The starting design was an antibody Fv modelled against a mostly helical face of a bacterial STAS domain-containing protein.

Target: MPIEYRKNLAVLTDNVTVEEAEGLLGWVQERPEARVDLAGCQHLHTAVLQVLMAADLRVTAWPADAELTAWLRTVLRDRQAA

Starting Fv: VH: QVQLQESGPGLVKPSETLSLTCTVSGFSIRIHLIHWVRQAPGKGLEWLGVISGRGNTYYNTPFTSRLTISVDTSKNQFSLKLSSVTAADTAVYYCARSIVLPFDHWGQGTLVTVSS VL: EIVLTQSPDFQSVTPKEKVTITCRASQSVGNSLHWYQQKPDQSPKLLIKHASTLVSGIPSRFSGSGSGTDFTLTINSLEAEDAATYYCQQSLTLLSTFGQGTKLEIK

This is the structural model for those sequences.
């Protein structure tokens, strides 16, 4: 199950495919305080990435893969408290 | 009614900065991305970059040093600036929107000619 | 960068014929490949999304097929209004790229 939805946290794991994008979009639209945990994410489809870019989410944990994390940090801004 | 409309000067001198706006309506910029695409006369489509309603951007590699895309959420406007232009930057410039779909709505395009 | 190569660059076609346009990607894009139609002096219009899904309002004579690296747009009985340039686009990566275009003209 590539996305586990908790109260205000989406946990993305393994390969997150295009099929998950619309569900994530709907979930985020209802949750202005939504957060995302990417620690177990190995790959995400661009449609999912577009949802993460468009939504105002806080990333609580970044992927273990350093290159994936570096790339994602260029397009996703960390909104944890300044 | 989803609408996107590009506007800006039709003529820009070489070495100056090309500056365009894309005004959008009929959808929430909070959950969509805006892309800029250009098309030189008689040529194909070239993707330039993308911006979120929060201002997160990603640019096509050849343009990273010259291109700035920004958003003014109070006006539902996205802006494109391309510095140090040459005749090779003469093109019709489009803005287009996406989210989980490809570019489902495009503006009408605006021609920018780079000439002395 | 994922390069998309279309064939042919240009084709002169007769109404009611079946027309096939191909797009080949330099690496697999799964089904993240889309087709646009652009008529003269107009912006592009999305025809087919995700390789084979026909967009609402597009005539059923248009269809798309393929996955991975090889994709086809088919027009199964060309009409005069289909004279246009057709582009494929990949969305596997955020850096989106387009094919060079295929121009169809009516004989």
């Amino acid at each position: 199950m590539p996305i586990e939805y908790r109260k205000n946290l989406a946990v993305l794991t393994d390969n997150v495919t295009v099929e998950e994008a619309e569900g994530l979009l709907g979930w985020v639209q209802e949750r202005p305080e939504a957060r995302v945990d990417l620690a177990g994410c190995q790959h995400l489809h661009t449609a999912v990435l577009q949802v993460l870019m468009a939504a105002d989410l806080r990333v609580t944990a970044w992927p273990a893969d350093a290159e994936l994390t570096a790339w994602l940090r260029t397009v996703l801004r960390d909104r944890q408290a300044a | 009614q989803v609408q996107l409309q590009e506007s800006g000067p039709g003529l820009v001198k070489p070495s100056e900065t090309l500056s365009l706006t894309c005004t959008v309506s009929g959808f929430s910029i909070r959950i969509h991305l805006i892309h800029w695409v250009r098309q030189a006369p008689g040529k194909g489509l070239e993707w330039l970059g993308v911006i979120s309603g929060r201002g997160n951007t990603y640019y096509n590699t050849p343009f990273t040093s010259r291109l700035t895309i920004s958003v003014d959420t109070s006006k539902n406007q996205f802006s494109l600036k391309l510095s140090s232009v040459t005749a090779a930057d003469t093109a019709v410039y489009y803005c287009a929107r996406s989210i989980v779909l490809p570019f489902d709505h495009w503006g009408q395009g605006t021609l920018v000619t780079v000439s002395s | 960068e994922i390069v998309l190569t279309q064939s042919p660059d240009f084709q002169s076609v007769t109404p009611k014929e079946k027309v096939t346009i191909t797009c080949r990607a330099s690496q697999s894009v799964g089904n993240s490949l889309h087709w646009y139609q652009q008529k003269p002096d107009q912006s592009p219009k999305l025809l087919i999304k995700h390789a084979s899904t026909l967009v609402s309002g597009i005539p059923s004579r248009f269809s798309g097929s393929g996955s991975g690296t090889d994709f086809t747009l088919t027009i199964n009985s060309l009409e005069a209004e289909d004279a246009a340039t057709y582009y494929c686009q990949q969305s596997l990566t955020l850096l989106s790229t387009f094919g060079q275009g295929t121009k169809l003209e009516i004989k």

Numbering is sequential along each chain; binder residues carry VH or VL, and all others are the target's. VH I99 and V100 lay against the A21/E22/L25 patch, VH I31 against Q29, and VH L33 against Q50, M53 and A54. VH Y58 and VL L94 shared V75, VH R54 formed a salt bridge with D56, and the VL loops hydrogen-bonded to H45 and T46. All structures and binding effects here were computed rather than measured, and may be mistaken.

The read on VL L94D was a probable loss in predicted affinity. The leucine had covered M53 and V75, whereas the mutant could not be placed reliably. A short, charged side chain presumably suited that nonpolar surface poorly.

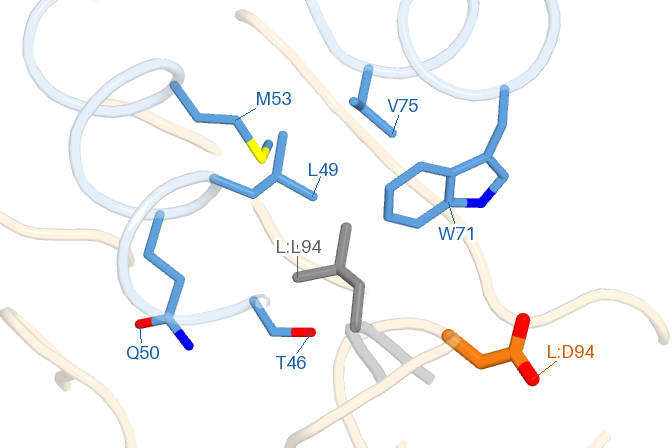
VL L94D near M53, W71 and V75, with the old side chain gray, the new one orange and target residues blue. In every panel, a dashed line is a polar contact in that particular model; a bond that most other predictions lack is treated as absent in the text.

Mutant VH L33Y+R54M was annotated as roughly affinity-preserving in the prediction. VH Y33 hydrogen-bonded to the Q50 backbone but gave up M53, and VH M54 lost the salt bridge. The pose shifted, bringing VH I31 onto L25, V28 and A55, so gains and losses may have cancelled. The start remained the template, the best design so far.

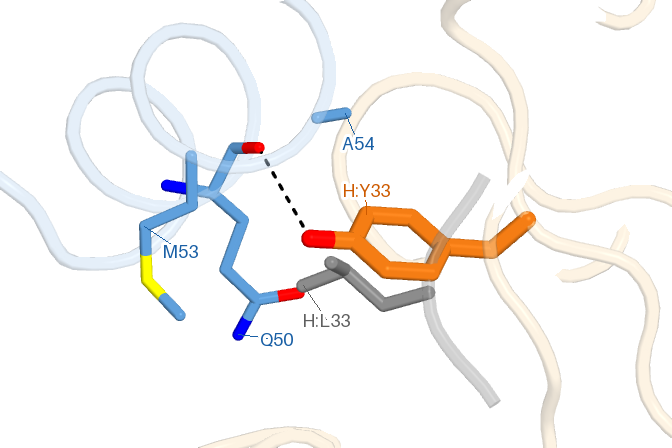
VH L33Y beside Q50, M53 and A54.

The VH L33I+R54Y+V100R mutation severely compromised predicted affinity. No dependable pose emerged. Arginine may have been a poor substitute where VH V100 had rested on A21 and E22, but the three replacements were not separated.

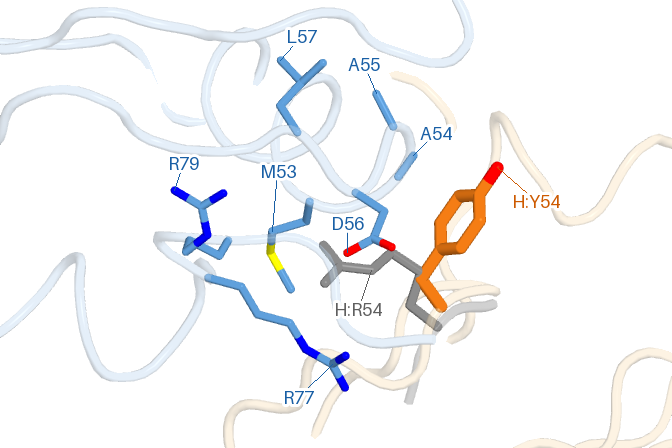
VH R54Y near D56, R77 and R79.

VH S52T was flagged as a possible no-op for computed affinity. Serine and threonine alike only grazed M53 and A54. Contacts appeared elsewhere, including VH I99 with V51, without a clear benefit, and the template was kept.

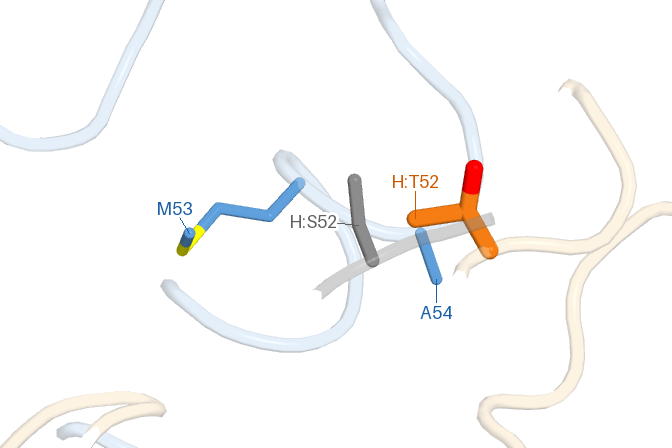
VH S52T beside M53 and A54.

After VL S91N+L94K, predicted affinity was lower, and the pose was uncertain. VL S91 had hardly engaged H45 and T46, so losing the leucine on M53 and V75 seemed the likelier cause. Charges of both signs at VL 94 had now accompanied losses.

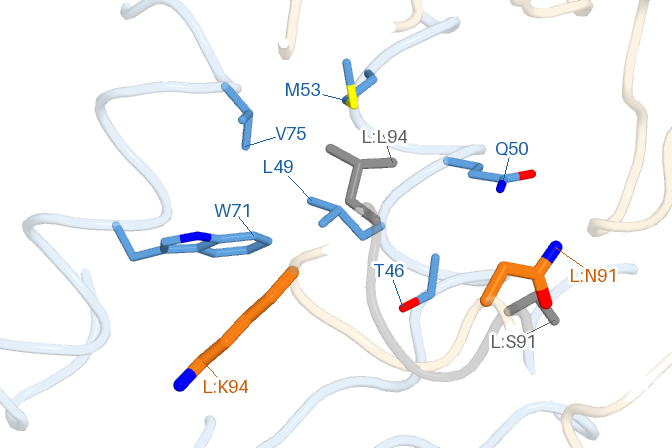
VL S91N+L94K, overlaid on the template's pose, near T46, M53 and V75.

VH R54F+Y58R read as a probable loss in modelled affinity. It removed both the partner of D56 and the ring against V75. With no trustworthy pose, the contributions of the new side chains remained unknown.

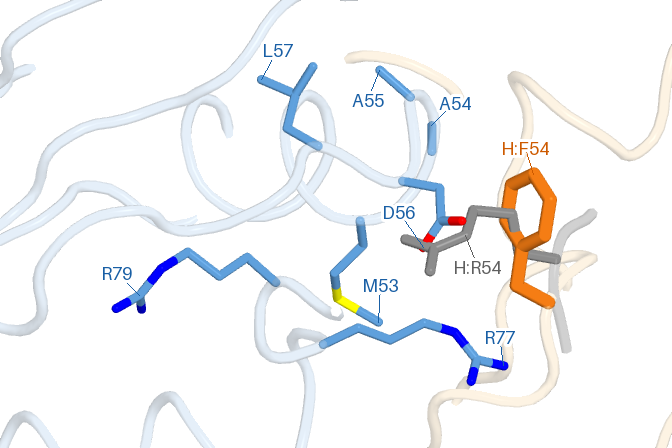
VH R54F near D56, R77 and R79.

Mutant VH I31T+R54Y was predicted to be affinity-enhancing and became the template. VH Y54 traded the salt bridge for packing against D56 and R77, and removed a positive charge from beside R79. VH T31 lost contact with Q29, while VH Y58 reached W71. A neutral ring plausibly suited this loop of mixed charge, though neither replacement was tested alone.

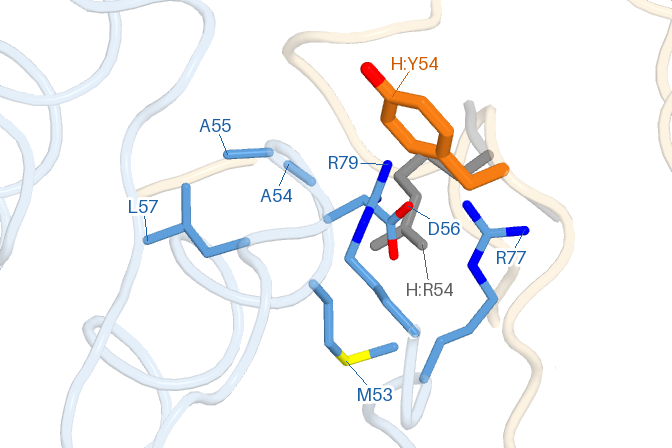
VH R54Y beside A55, D56, R77 and R79.

The VH T31H+V100I + VL L92E mutation greatly boosted predicted affinity and was carried forward. VH I100 kept the valine's contacts with A21, E22 and L25 and extended to V51. VL E92 retained the backbone hydrogen bond to T46, adding packing and a hydrogen bond with H45, a natural partner for a carboxylate. VH H31, like the threonine, only brushed A54. Nearby, VH L101 settled onto T46 and A47.

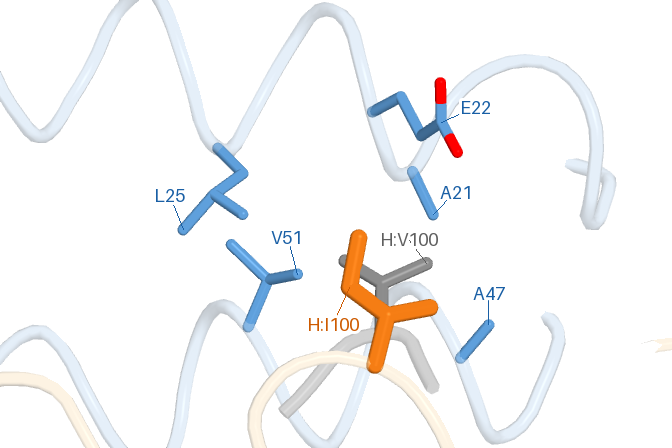
VH V100I among A21, E22, L25 and V51.

VH G55Q + VL S91L+L94S was flagged for a large predicted affinity loss. VL L94 had spanned T46, Q50, M53, W71 and V75; serine kept only W71, and VH L101 left T46 and A47. VH Q55 stayed peripheral. New hydrogen bonds, including one from the VL L91 backbone to T46, apparently could not repay the lost packing.

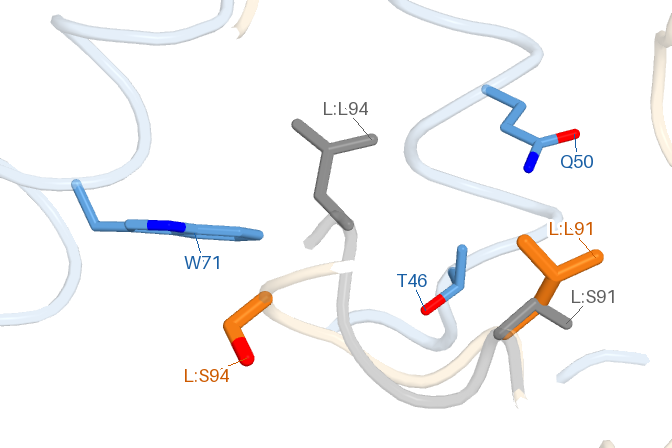
VL S91L+L94S near T46, Q50 and W71, with the template overlaid on the mutant's pose.

After VH Y54R+I100V, computed affinity was much lower. Arginine regained the D56 salt bridge, but sat near the like-charged R79 and gave up the ring's contacts with A54 and A55. Valine only skimmed the patch that isoleucine had filled. Either reversion could have contributed.

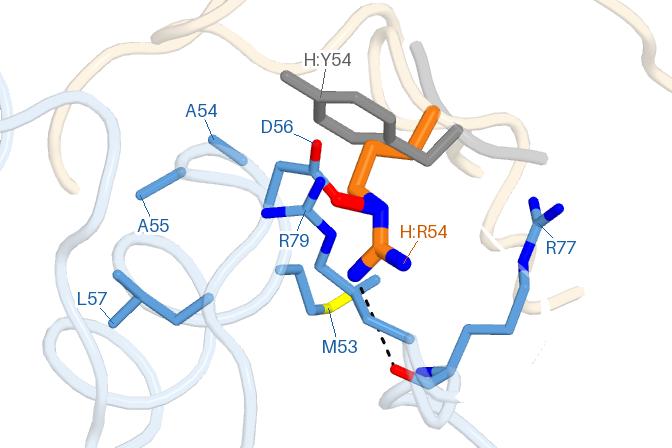
VH Y54R near A54, A55, D56 and R79.

The read on VH Y58W+I100T was a steep fall in predicted affinity. Tryptophan held V75 but lost W71, despite its size. Threonine kept only A21, and was probably too small and polar for the surface around L25 and V51.

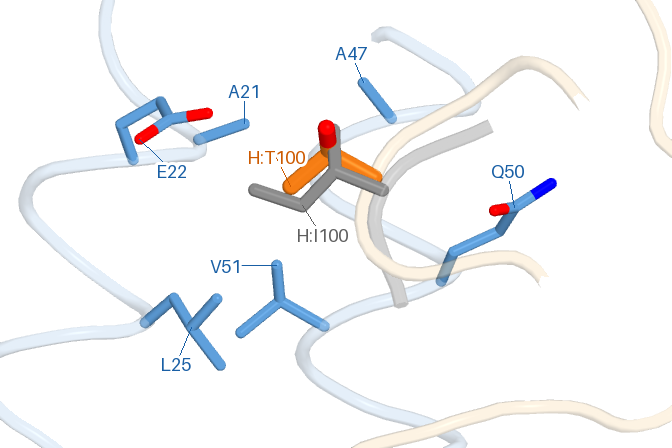
VH I100T among A21, E22, L25 and V51.

Mutant VH I100V was annotated as strongly affinity-lowering in the prediction. One methylene less turned close packing on A21, E22, L25 and V51 into glancing contact at most, and VH L101 lost its backbone hydrogen bond to Q50. This single replacement isolated the isoleucine's importance, suggesting that its reach explained much of the earlier large gain.

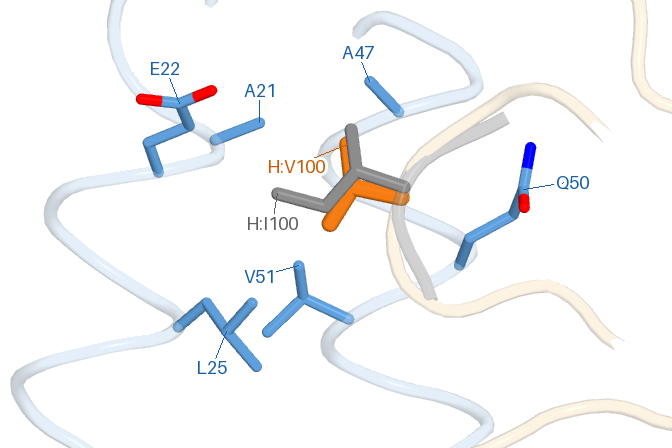
VH I100V among A21, L25, Q50 and V51.

The VH H35F+Y54W + VL T93D mutation compromised modelled affinity. VH W54 hydrogen-bonded to the A54 backbone and stayed on D56, but no longer packed against A54 and A55. VH 35 and VL 93 remained marginal to the interface, while VH L101 left T46 and A47. Reduced packing was a plausible cause, though no single replacement could be blamed.

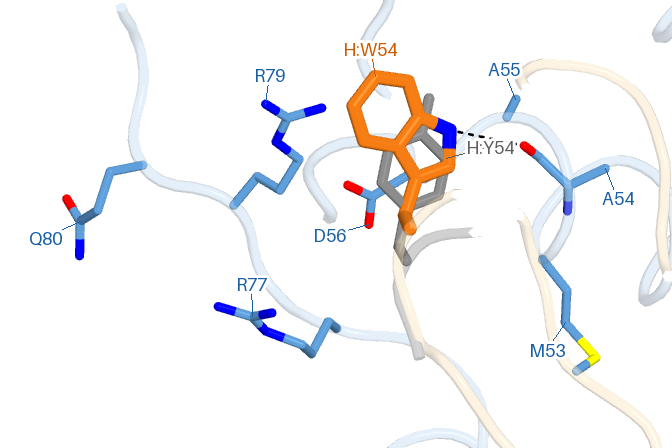
VH Y54W beside A54, A55 and D56.

VH T57M was flagged for a predicted affinity gain and became the template. Methionine, like threonine, made only light contact around T74 and V75, so its own contacts did not explain the result. The effect may have been indirect: VH N56 gained packing on M53 and a hydrogen bond to its backbone, and VH H31 reached V28.

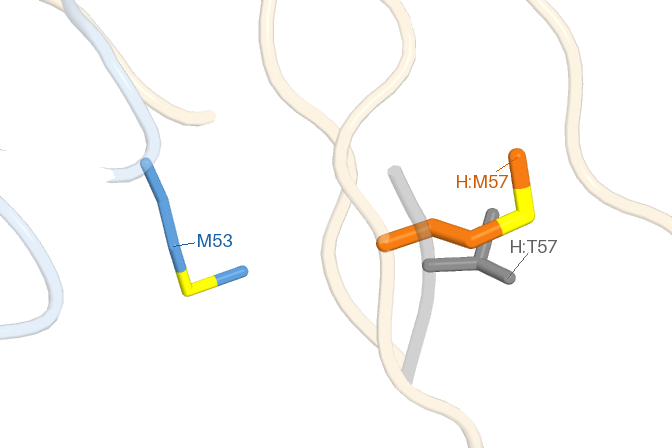
VH T57M near M53.

After VH H35W+I100L+L101I, expected affinity was lower. VH W35 and I101 both pressed on Q50, but the latter gave up T46 and A47, and VH L100 fell short of V51. VL S32 also lost its hydrogen bond to H45. Side-chain branching may have mattered as well as size, although the added tryptophan confounded the comparison.

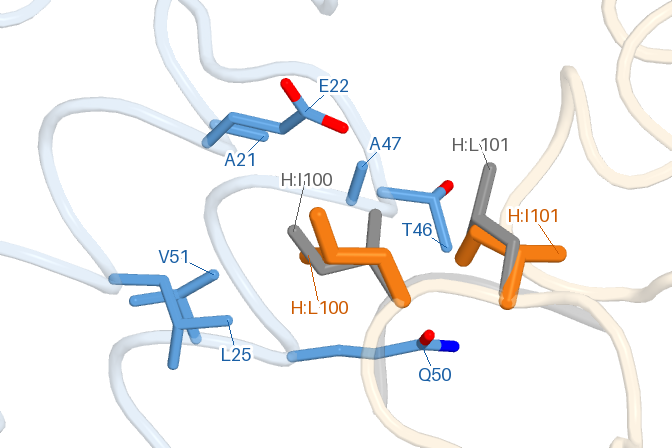
VH I100L+L101I near L25, T46, A47, Q50 and V51.

VH H31Y+G55Y+I100F read as a probable loss in predicted affinity. VH Y31 added L25 and A55 but lost the histidine's main-chain hydrogen bond with A54. VH Y55 found no lasting partner, and VH F100 touched the same residues as isoleucine. The contacts gave no clear explanation; the lost bond or loop strain from replacing glycine might have contributed.

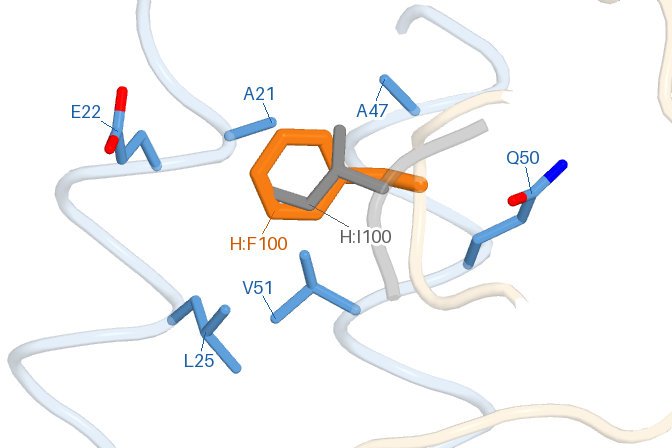
VH I100F among A21, E22, L25 and V51.

The best design overall carried VH I31H+R54Y+T57M+V100I + VL L92E. It had a confidently modelled interface and was predicted to bind far better than the start.

Final Fv: VH: QVQLQESGPGLVKPSETLSLTCTVSGFSIRHHLIHWVRQAPGKGLEWLGVISGYGNMYYNTPFTSRLTISVDTSKNQFSLKLSSVTAADTAVYYCARSIILPFDHWGQGTLVTVSS VL: EIVLTQSPDFQSVTPKEKVTITCRASQSVGNSLHWYQQKPDQSPKLLIKHASTLVSGIPSRFSGSGSGTDFTLTINSLEAEDAATYYCQQSETLLSTFGQGTKLEIK

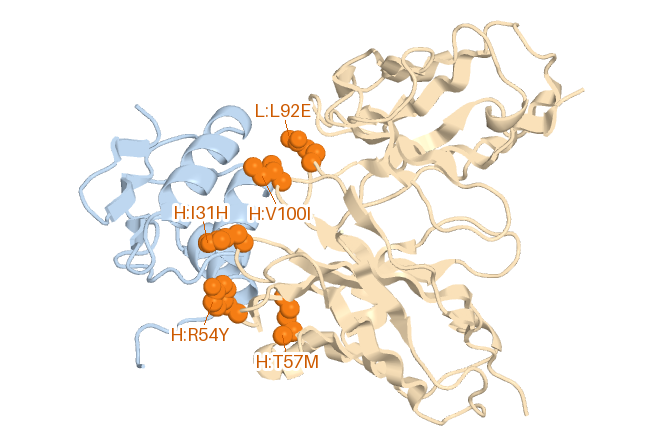
The final complex, with the target pale blue, the binder pale orange and side chains that differ from the start as orange spheres.

Against this target, the predictions favored closely fitted nonpolar side chains on the helices: isoleucine at VH 100 reaching from A21 to V51, leucine at VL 94 across M53, W71 and V75, and support from VH L33, Y58 and L101. Around that core they favored tyrosine at VH 54 on the A55/D56 loop and glutamate at VL 92 facing H45, though both arrived with other replacements. Methionine at VH 57 helped, perhaps by positioning VH N56 and H31, which hydrogen-bonded to the target backbone. The predictions argued most directly against shortening VH 100. They also disfavored charged or small polar residues at VL 94 and, less certainly, arginine near R79 and polar, bulkier or differently branched side chains at VH 100.